A minibinder against a Leptospira DUF1564 family protein

The starting design is a 66-residue minibinder that lays two helices and an N-terminal loop against a mostly helical site on its target, a DUF1564 family protein from Leptospira.

Target sequence: MEEKFVQYLIRKKVLRRIDLRVSSDLSLLWDFAVRKTGDPKFLYSHLLQSYRIRKVGGRLSQWEFRKFARNDSRKRICVDFRDYWESACLAYGHGTSVSGFMNALLELEKDRLSRPSALFGLDRVA

Starting design: MFRPFNKKNFFRGFFHMAEDDVEDRLREYEEDKGGESSDDRIEFIKKRIEEFFEIFRELFERQFRR

Folding the sequences together gives this model.
């Protein structure tokens, strides 16, 4: 029933189903942050918003993009269609994969996302 | 940072995504509509192009408006 509605939204180009690789040392953080936001698509959107804010502030000078091993997590998620499109374009712009790009953002946000009492900006997402 | 942001590659990525999306939508349309008139196909493509420009504007505003 929920899957039928998800398939409808995918067909309507509202959502996109993706396989996101998450480095093994970040996998628990990802799961914790998803639990706090309630849905992977909200975390995904937050990470992109963090990128945009950091870009304006000139805080993108220390990017390292990960390579993924077979034992790294694979998160099958649905995200906003336009967010996926944005992340793909940004990955192209930085010469990395979508997973490489999103893991770099997750690493940059690690301290903020680890705090149990505050996920900056996430509490205000509807 | 190993790979600084390259604006040209960002836009190349956008057109790559747009090409793939149009190909997927045309394939789905032809599978659903087999034998439909060329006017219906043209209108389908026109609507997809309009949506493409809307997405482009949004992504541009997200990245470059500030």
């Amino acid at each position: 029933m929920e899957e039928k509605f998800v398939q409808y939204l995918i067909r309507k180009k509202v959502l996109r189903r993706i396989d996101l690789r998450v480095s093994s040392d970040l996998s628990l953080l990802w799961d914790f942050a998803v639990r706090k936001t309630g849905d992977p698509k909200f975390l995904y959107s937050h990470l992109l918003q963090s990128y945009r804010i950091r870009k304006v502030g000139g805080r993108l000078s220390q990017w390292e993009f990960r390579k993924f091993a077979r034992n790294d997590s694979r998160k099958r998620i649905c995200v906003d269609f336009r967010d996926y499109w944005e992340s793909a374009c940004l990955a192209y712009g930085h010469g990395t994969s979508v997973s490489g790009f999103m893991n770099a953002l997750l690493e940059l946000e690690k301290d903020r996302l680890s705090r149990p009492s505050a996920l900056f900006g996430l509490d205000r997402v509807a | 940072m190993f790979r600084p942001f390259n604006k040209k590659n960002f836009f190349r990525g956008f057109f790559h995504m747009a090409e793939d999306d149009v190909e997927d939508r045309l394939r789905e349309y032809e599978e659903d509509k087999g034998g439909e008139s060329s006017d219906d196909r043209i209108e389908f493509i026109k609507k997809r192009i309009e949506e493409f420009f809307e997405i482009f504007r949004e992504l541009f505003e997200r990245q470059f408006r500030r």

The binder's first helix sets Phe10, Phe14, Met17 and Ala18 against the target's Trp85, Cys89 and their neighbours. Its second helix adds Phe52, Ile55 and Leu59 around Trp85, while its loop runs past the target's Gly93 and His94. All structures and changes in binding here come from computation, not measurement. Each trial makes substitutions in the binder and is compared with the reference, the best design up to that point.

The first trial changes histidine 16 to glutamine and aspartate 21 to leucine, and the variant is predicted to bind worse than the reference. Gln16 loses the histidine's hydrogen bond to the target's Tyr92. Leu21 still packs on the target's Trp85 but cannot keep the salt bridge to Lys13, which the binder's Asp24 picks up. Either lost polar contact could be responsible.

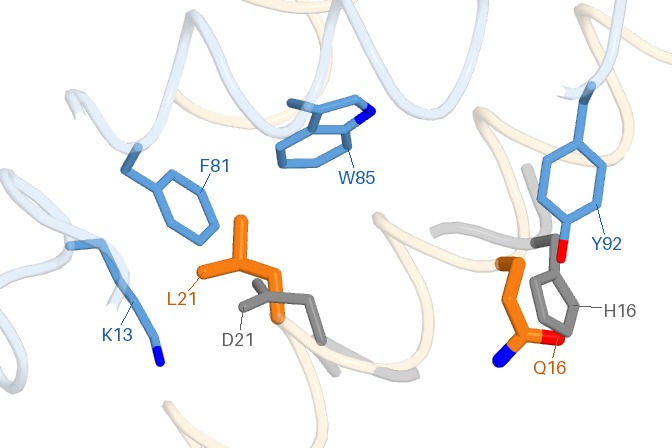
Aspartate 21 to leucine and histidine 16 to glutamine near the target's Lys13, Trp85 and Tyr92, with old side chains gray, new ones orange and target residues blue. Dashes in these pictures mark polar contacts in a single prediction; the description keeps to bonds found in a majority of the models.

With phenylalanine 2 to tyrosine and methionine 17 to isoleucine, predicted binding resembles that of the reference. Ile17 covers the same target residues as the methionine, Tyr84, Trp85 and Ala88, so this patch seems to accept either hydrophobic shape. Tyr2 shifts from the target's Glu64 to Ser61 and Gln62.

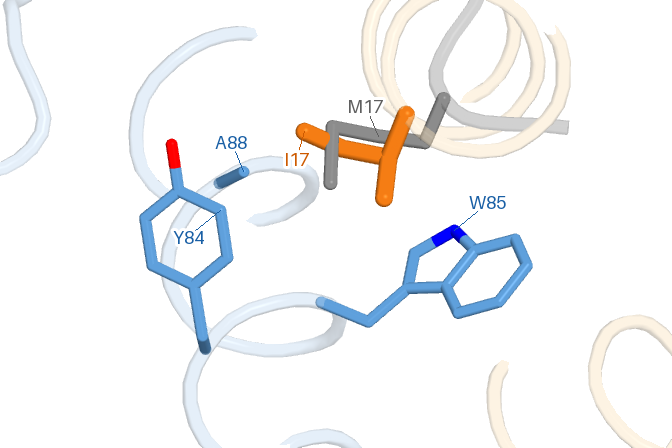
Methionine 17 to isoleucine beside the target's Tyr84, Trp85 and Ala88.

Changing phenylalanine 10 to glycine and leucine 59 to lysine seems to hurt predicted binding badly. Phe10 had rested on the target's Cys89 and Leu90, and Leu59 on Trp85 and Glu86. The variant cannot be placed reliably, so its contacts are unknown, but removing a ring and putting a charge in a packed position could each be costly.

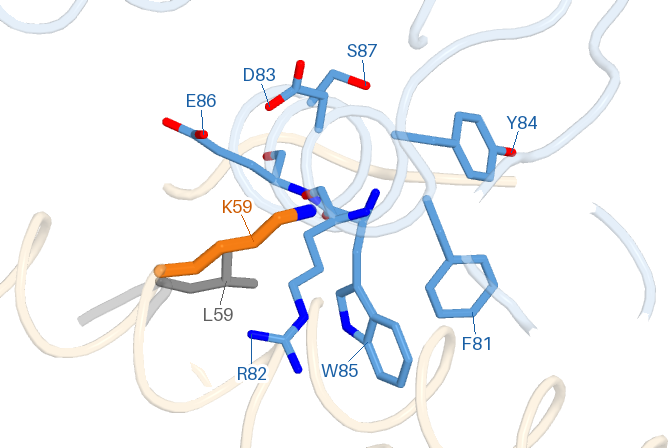
Leucine 59 to lysine, laid onto the earlier design's pose, near the target's Trp85 and Glu86.

For phenylalanine 10 to serine with phenylalanine 64 to glutamate, the prediction is a large decline in affinity. Again no trustworthy bound arrangement emerges. Phe64 only grazed the target's Lys55, so suspicion falls on the missing Phe10 ring, though neither trial removes it alone.

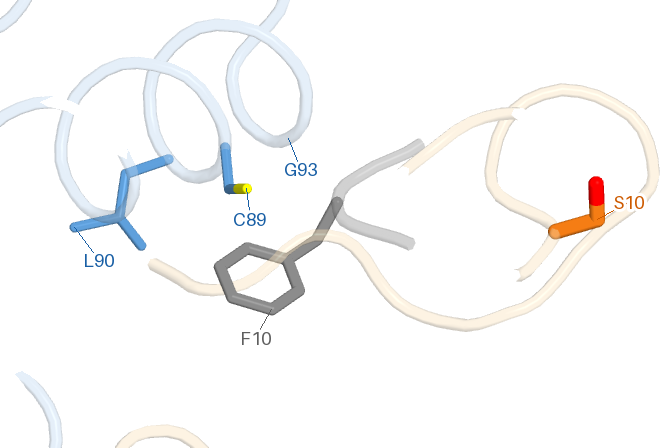
Phenylalanine 10 to serine, laid onto the earlier design's pose, by the target's Cys89, Leu90 and Gly93.

Relative to the reference, glycine 13 to alanine is predicted to bind worse. The new methyl group packs on the target's Cys89 and Tyr92, which glycine only brushed, but the binder's His16 stops packing on Tyr92 and its Arg3 loses contacts. The helices may approach too closely here to leave room for a side chain.

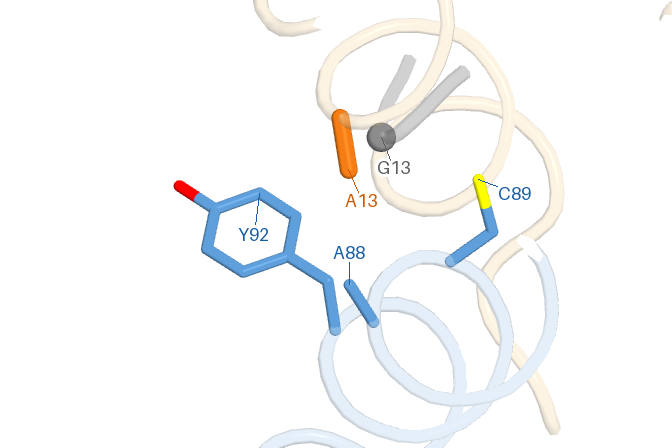
Glycine 13 to alanine facing the target's Ala88, Cys89 and Tyr92.

With phenylalanine 52 to glutamine and glutamine 63 to tyrosine, predicted binding surpasses that of the reference. Tyr63 gives up a hydrogen bond to the target's Lys55, keeps one to Glu86, and packs on Tyr51 and Glu86 as well as Leu90. Gln52 still lies against the target's Trp85. A ring that adds surface while retaining a hydrogen bond is a plausible explanation, but the substitutions are not tested separately. Both carry forward in the new reference.

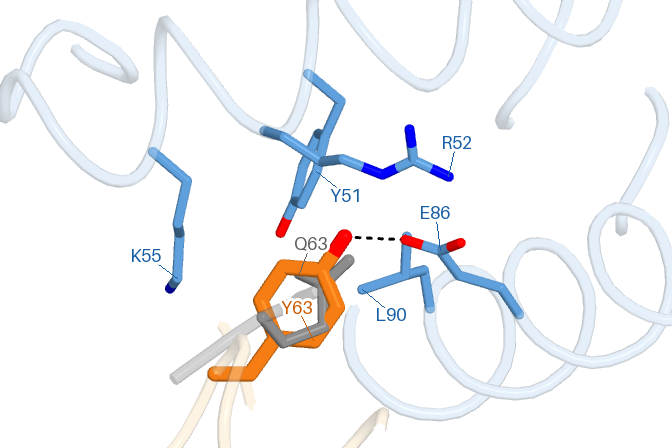
Glutamine 63 to tyrosine among the target's Tyr51, Lys55, Glu86 and Leu90.

Changing histidine 16 to arginine and aspartate 21 to glutamate looks neutral for predicted binding. Asp21, which in this reference packs only on the target's Trp85, gives way to a longer acid that also reaches Phe81 and forms a salt bridge with Lys13. Arg16 largely loses the histidine's contact with the target's Tyr92, so gain and loss may cancel.

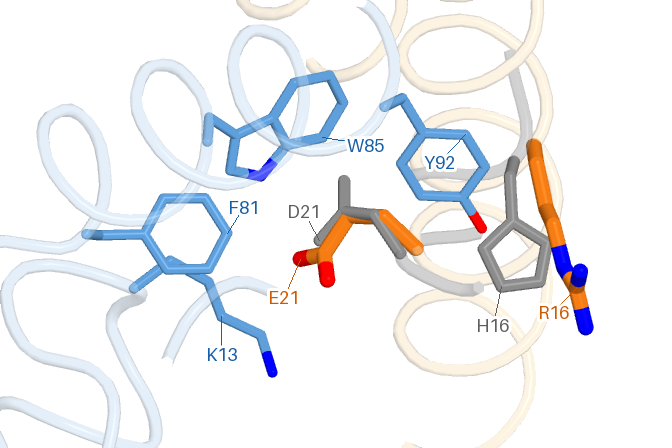
Aspartate 21 to glutamate and histidine 16 to arginine near the target's Lys13, Phe81, Trp85 and Tyr92.

For glutamate 19 to lysine with leucine 59 to alanine, computed affinity falls steeply. Position 19 has no lasting contact with the target in either form. Ala59 loses the leucine's packing on the target's Glu86, and the binder's Phe14 comes off Cys89. Leu59 may support neighbouring side chains, although an effect of the charge reversal cannot be excluded.

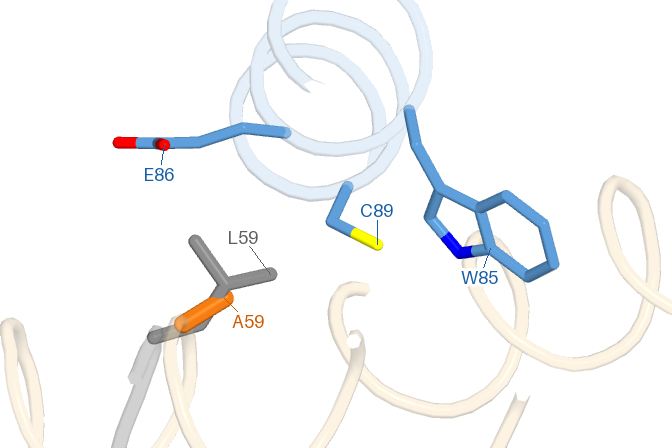
Leucine 59 to alanine opposite the target's Trp85, Glu86 and Cys89.

Phenylalanine 5 to methionine is expected to bind about as well as the reference. Both side chains lie on the target's Gly93 and His94, suggesting that this loop position does not need an aromatic ring.

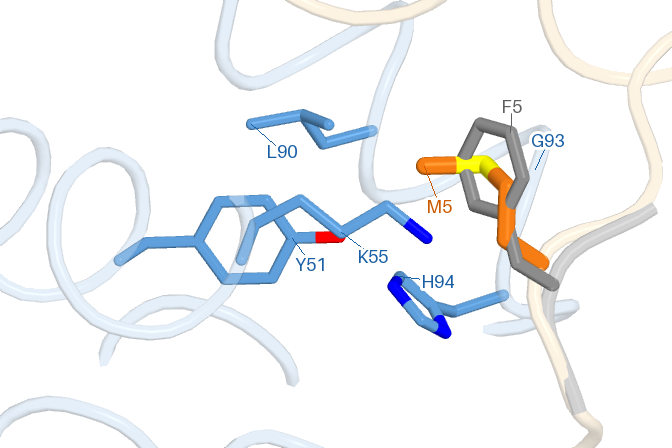
Phenylalanine 5 to methionine beside the target's Gly93 and His94.

The predicted binding of the aspartate 24 to glutamate variant exceeds that of the reference. Asp24 hardly reached the target's Lys13, whereas Glu24 forms a salt bridge with it. The charge is unchanged, so the benefit presumably comes from the reach of one extra methylene. Glu24 joins Gln52 and Tyr63 in the reference.

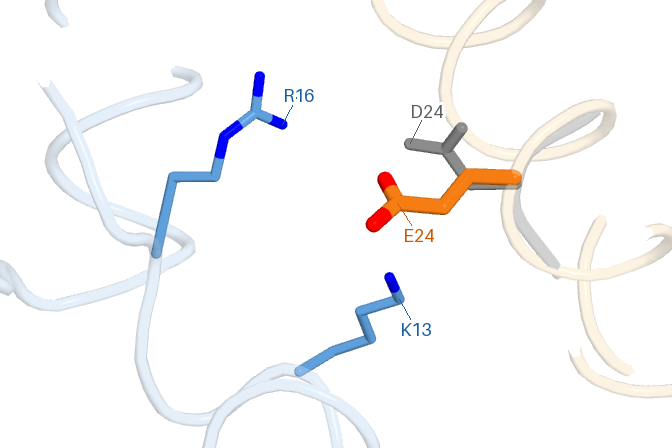
Aspartate 24 to glutamate near the target's Lys13 and Arg16.

Changing glycine 13 to proline and leucine 59 to methionine seems to weaken predicted binding greatly. Pro13 presses on the target's Ala88 and Tyr92, and Met59 adds Cys89 to the leucine's contact with Glu86, while the binder's Phe14 loses Cys89. Proline distorts helices and adds bulk where even alanine was unfavorable, but the methionine may share the blame.

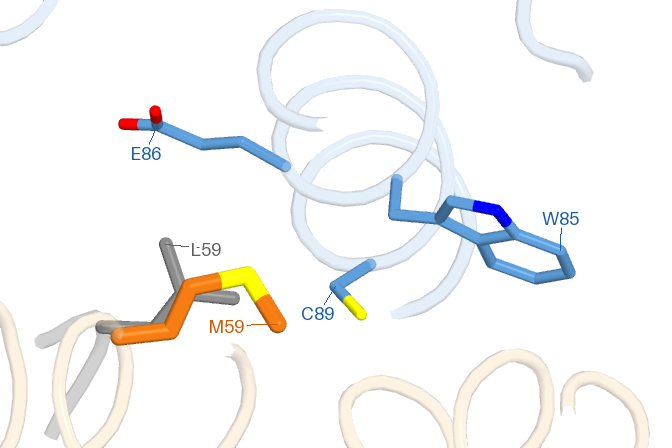
Leucine 59 to methionine by the target's Trp85, Glu86 and Cys89.

For glutamate 28 to valine, the prediction is a decline in affinity. Glu28 lay against the target's Arg11, which the short valine scarcely meets. A long acidic side chain likely suits this basic edge of the site, and valine is also a poorer helix former.

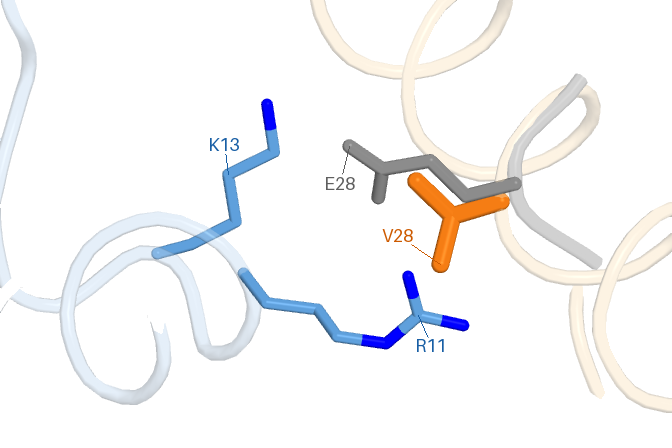
Glutamate 28 to valine near the target's Arg11 and Lys13.

Relative to the reference, isoleucine 55 to phenylalanine is predicted to bind about the same. The ring packs on the target's Arg82 and Trp85, just as isoleucine did, so the extra bulk seems to fit without finding a new partner.

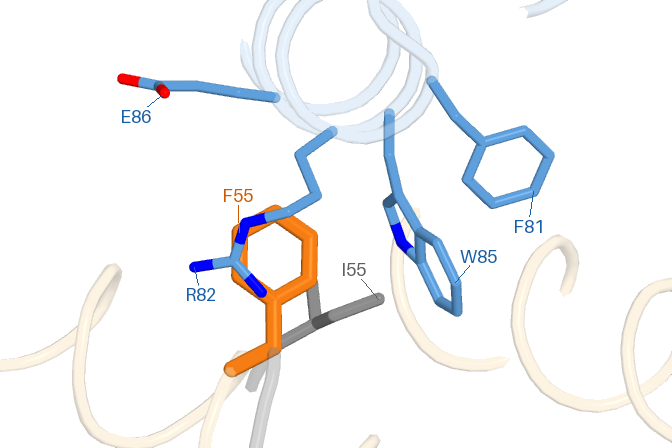
Isoleucine 55 to phenylalanine against the target's Arg82 and Trp85.

With phenylalanine 5 to leucine and isoleucine 55 to methionine, predicted binding trails that of the reference. Leu5 keeps the target's Gly93 and His94 and adds Leu90, while Met55 keeps Arg82 and Trp85. Elsewhere, the binder's Tyr63 slips off the target's Lys55 and its Arg3 off Gly95. The contacts at the substituted positions do not explain the decline.

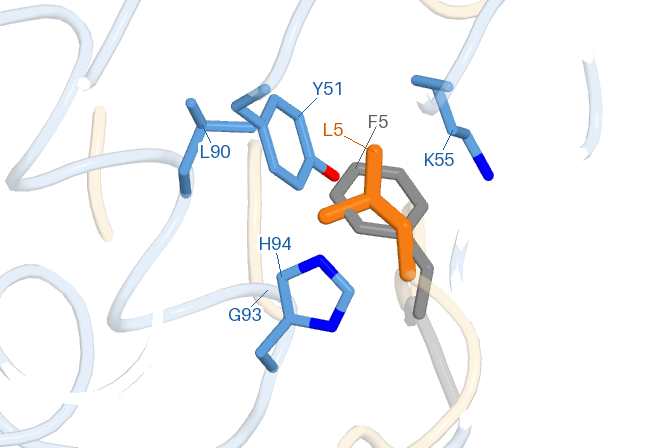
Phenylalanine 5 to leucine near the target's Leu90, Gly93 and His94.

Changing aspartate 21 to glutamate and isoleucine 55 to methionine seems to hurt predicted binding. This time Glu21 only packs on the target's Trp85, like the aspartate, with no bridge to Lys13. Met55 stays on Trp85 but trades the target's Arg82 for Phe81. Both variants carrying Met55 fare worse, so its flexibility may be a liability.

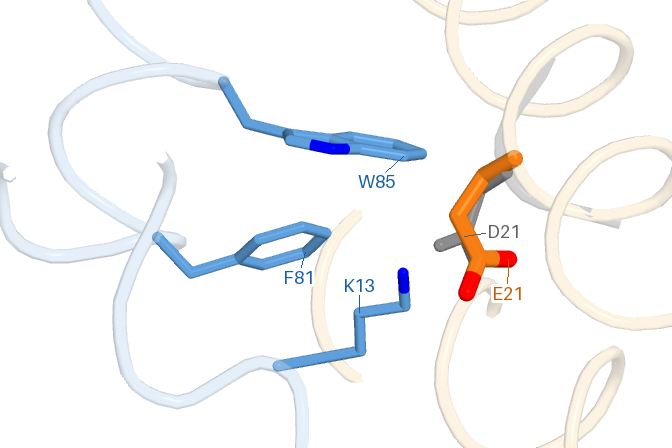
Aspartate 21 to glutamate beside the target's Lys13, Phe81 and Trp85.

For phenylalanine 2 to methionine, computed affinity shows no real departure from the reference. Phe2 rested on the target's Gln62 and Trp63, whereas Met2 finds no stable partner. The loop tip may contribute little, though a salt bridge gained between the binder's Glu28 and the target's Arg11 could mask a loss.

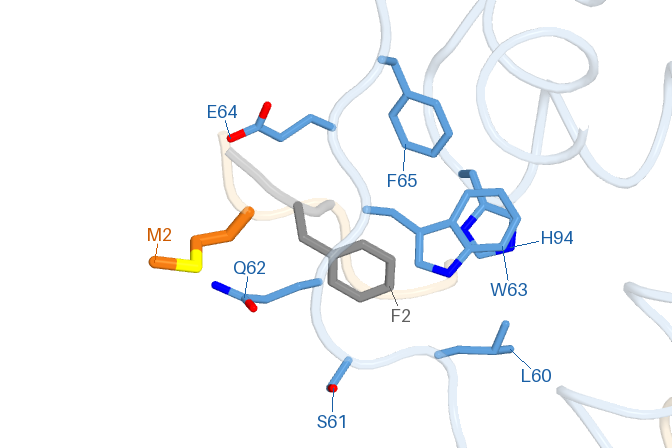
Phenylalanine 2 to methionine by the target's Gln62 and Trp63.

Methionine 1 to serine with phenylalanine 5 to leucine is expected to bind much like the reference. Position 1 only skims the target in either form, and Leu5 again adds the target's Leu90 to Gly93 and His94. That Leu5 is tolerated here strengthens the suspicion that Met55 caused the earlier decline.

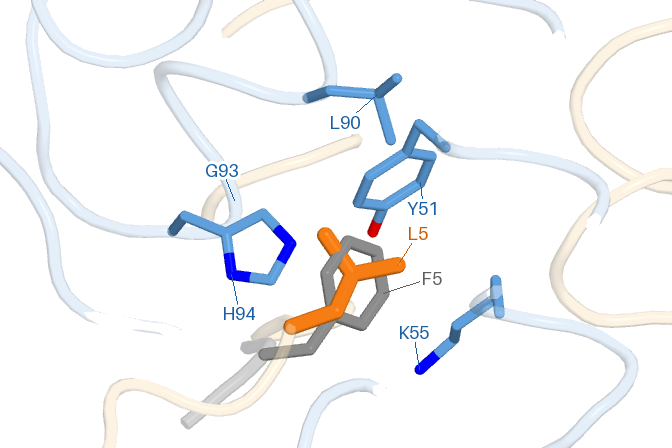
Phenylalanine 5 to leucine, in the variant with serine 1, near the target's Leu90, Gly93 and His94.

The best design overall carries phenylalanine 52 to glutamine, glutamine 63 to tyrosine and aspartate 24 to glutamate. It is predicted to bind better than the starting design, and its interface is modelled with confidence.

Final design: MFRPFNKKNFFRGFFHMAEDDVEERLREYEEDKGGESSDDRIEFIKKRIEEQFEIFRELFERYFRR

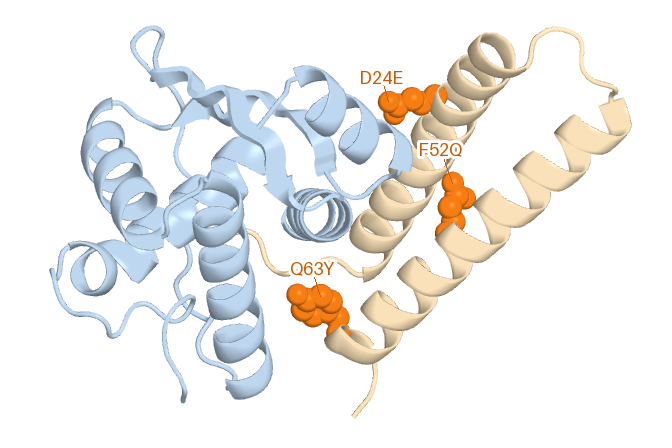
The whole final complex, with the target pale blue, the binder pale orange and side chains that differ from the start as orange spheres.

The predictions favor a binder that covers the target's Trp85, Cys89 and Leu90 with hydrophobic side chains. That means keeping Phe10, Phe14 and Leu59, with methionine or isoleucine at 17, isoleucine or phenylalanine at 55, and glycine at 13 where the helices meet. Tyr63, tested only together with Gln52, offers both packing and a hydrogen bond to the target's Glu86.

Around this core, the predictions favor acids that reach the target's basic residues: Glu24 for Lys13, and Glu28 for Arg11, alongside the retained salt bridge from Glu58 to Arg82. Binder positions 1, 2 and 5 tolerate the substitutions tried. The changes to avoid are added bulk at 13 and valine at 28 and, on the evidence of paired substitutions only, shrinking Phe10, replacing Leu59, placing methionine at 55, or combining Gln16 with Leu21.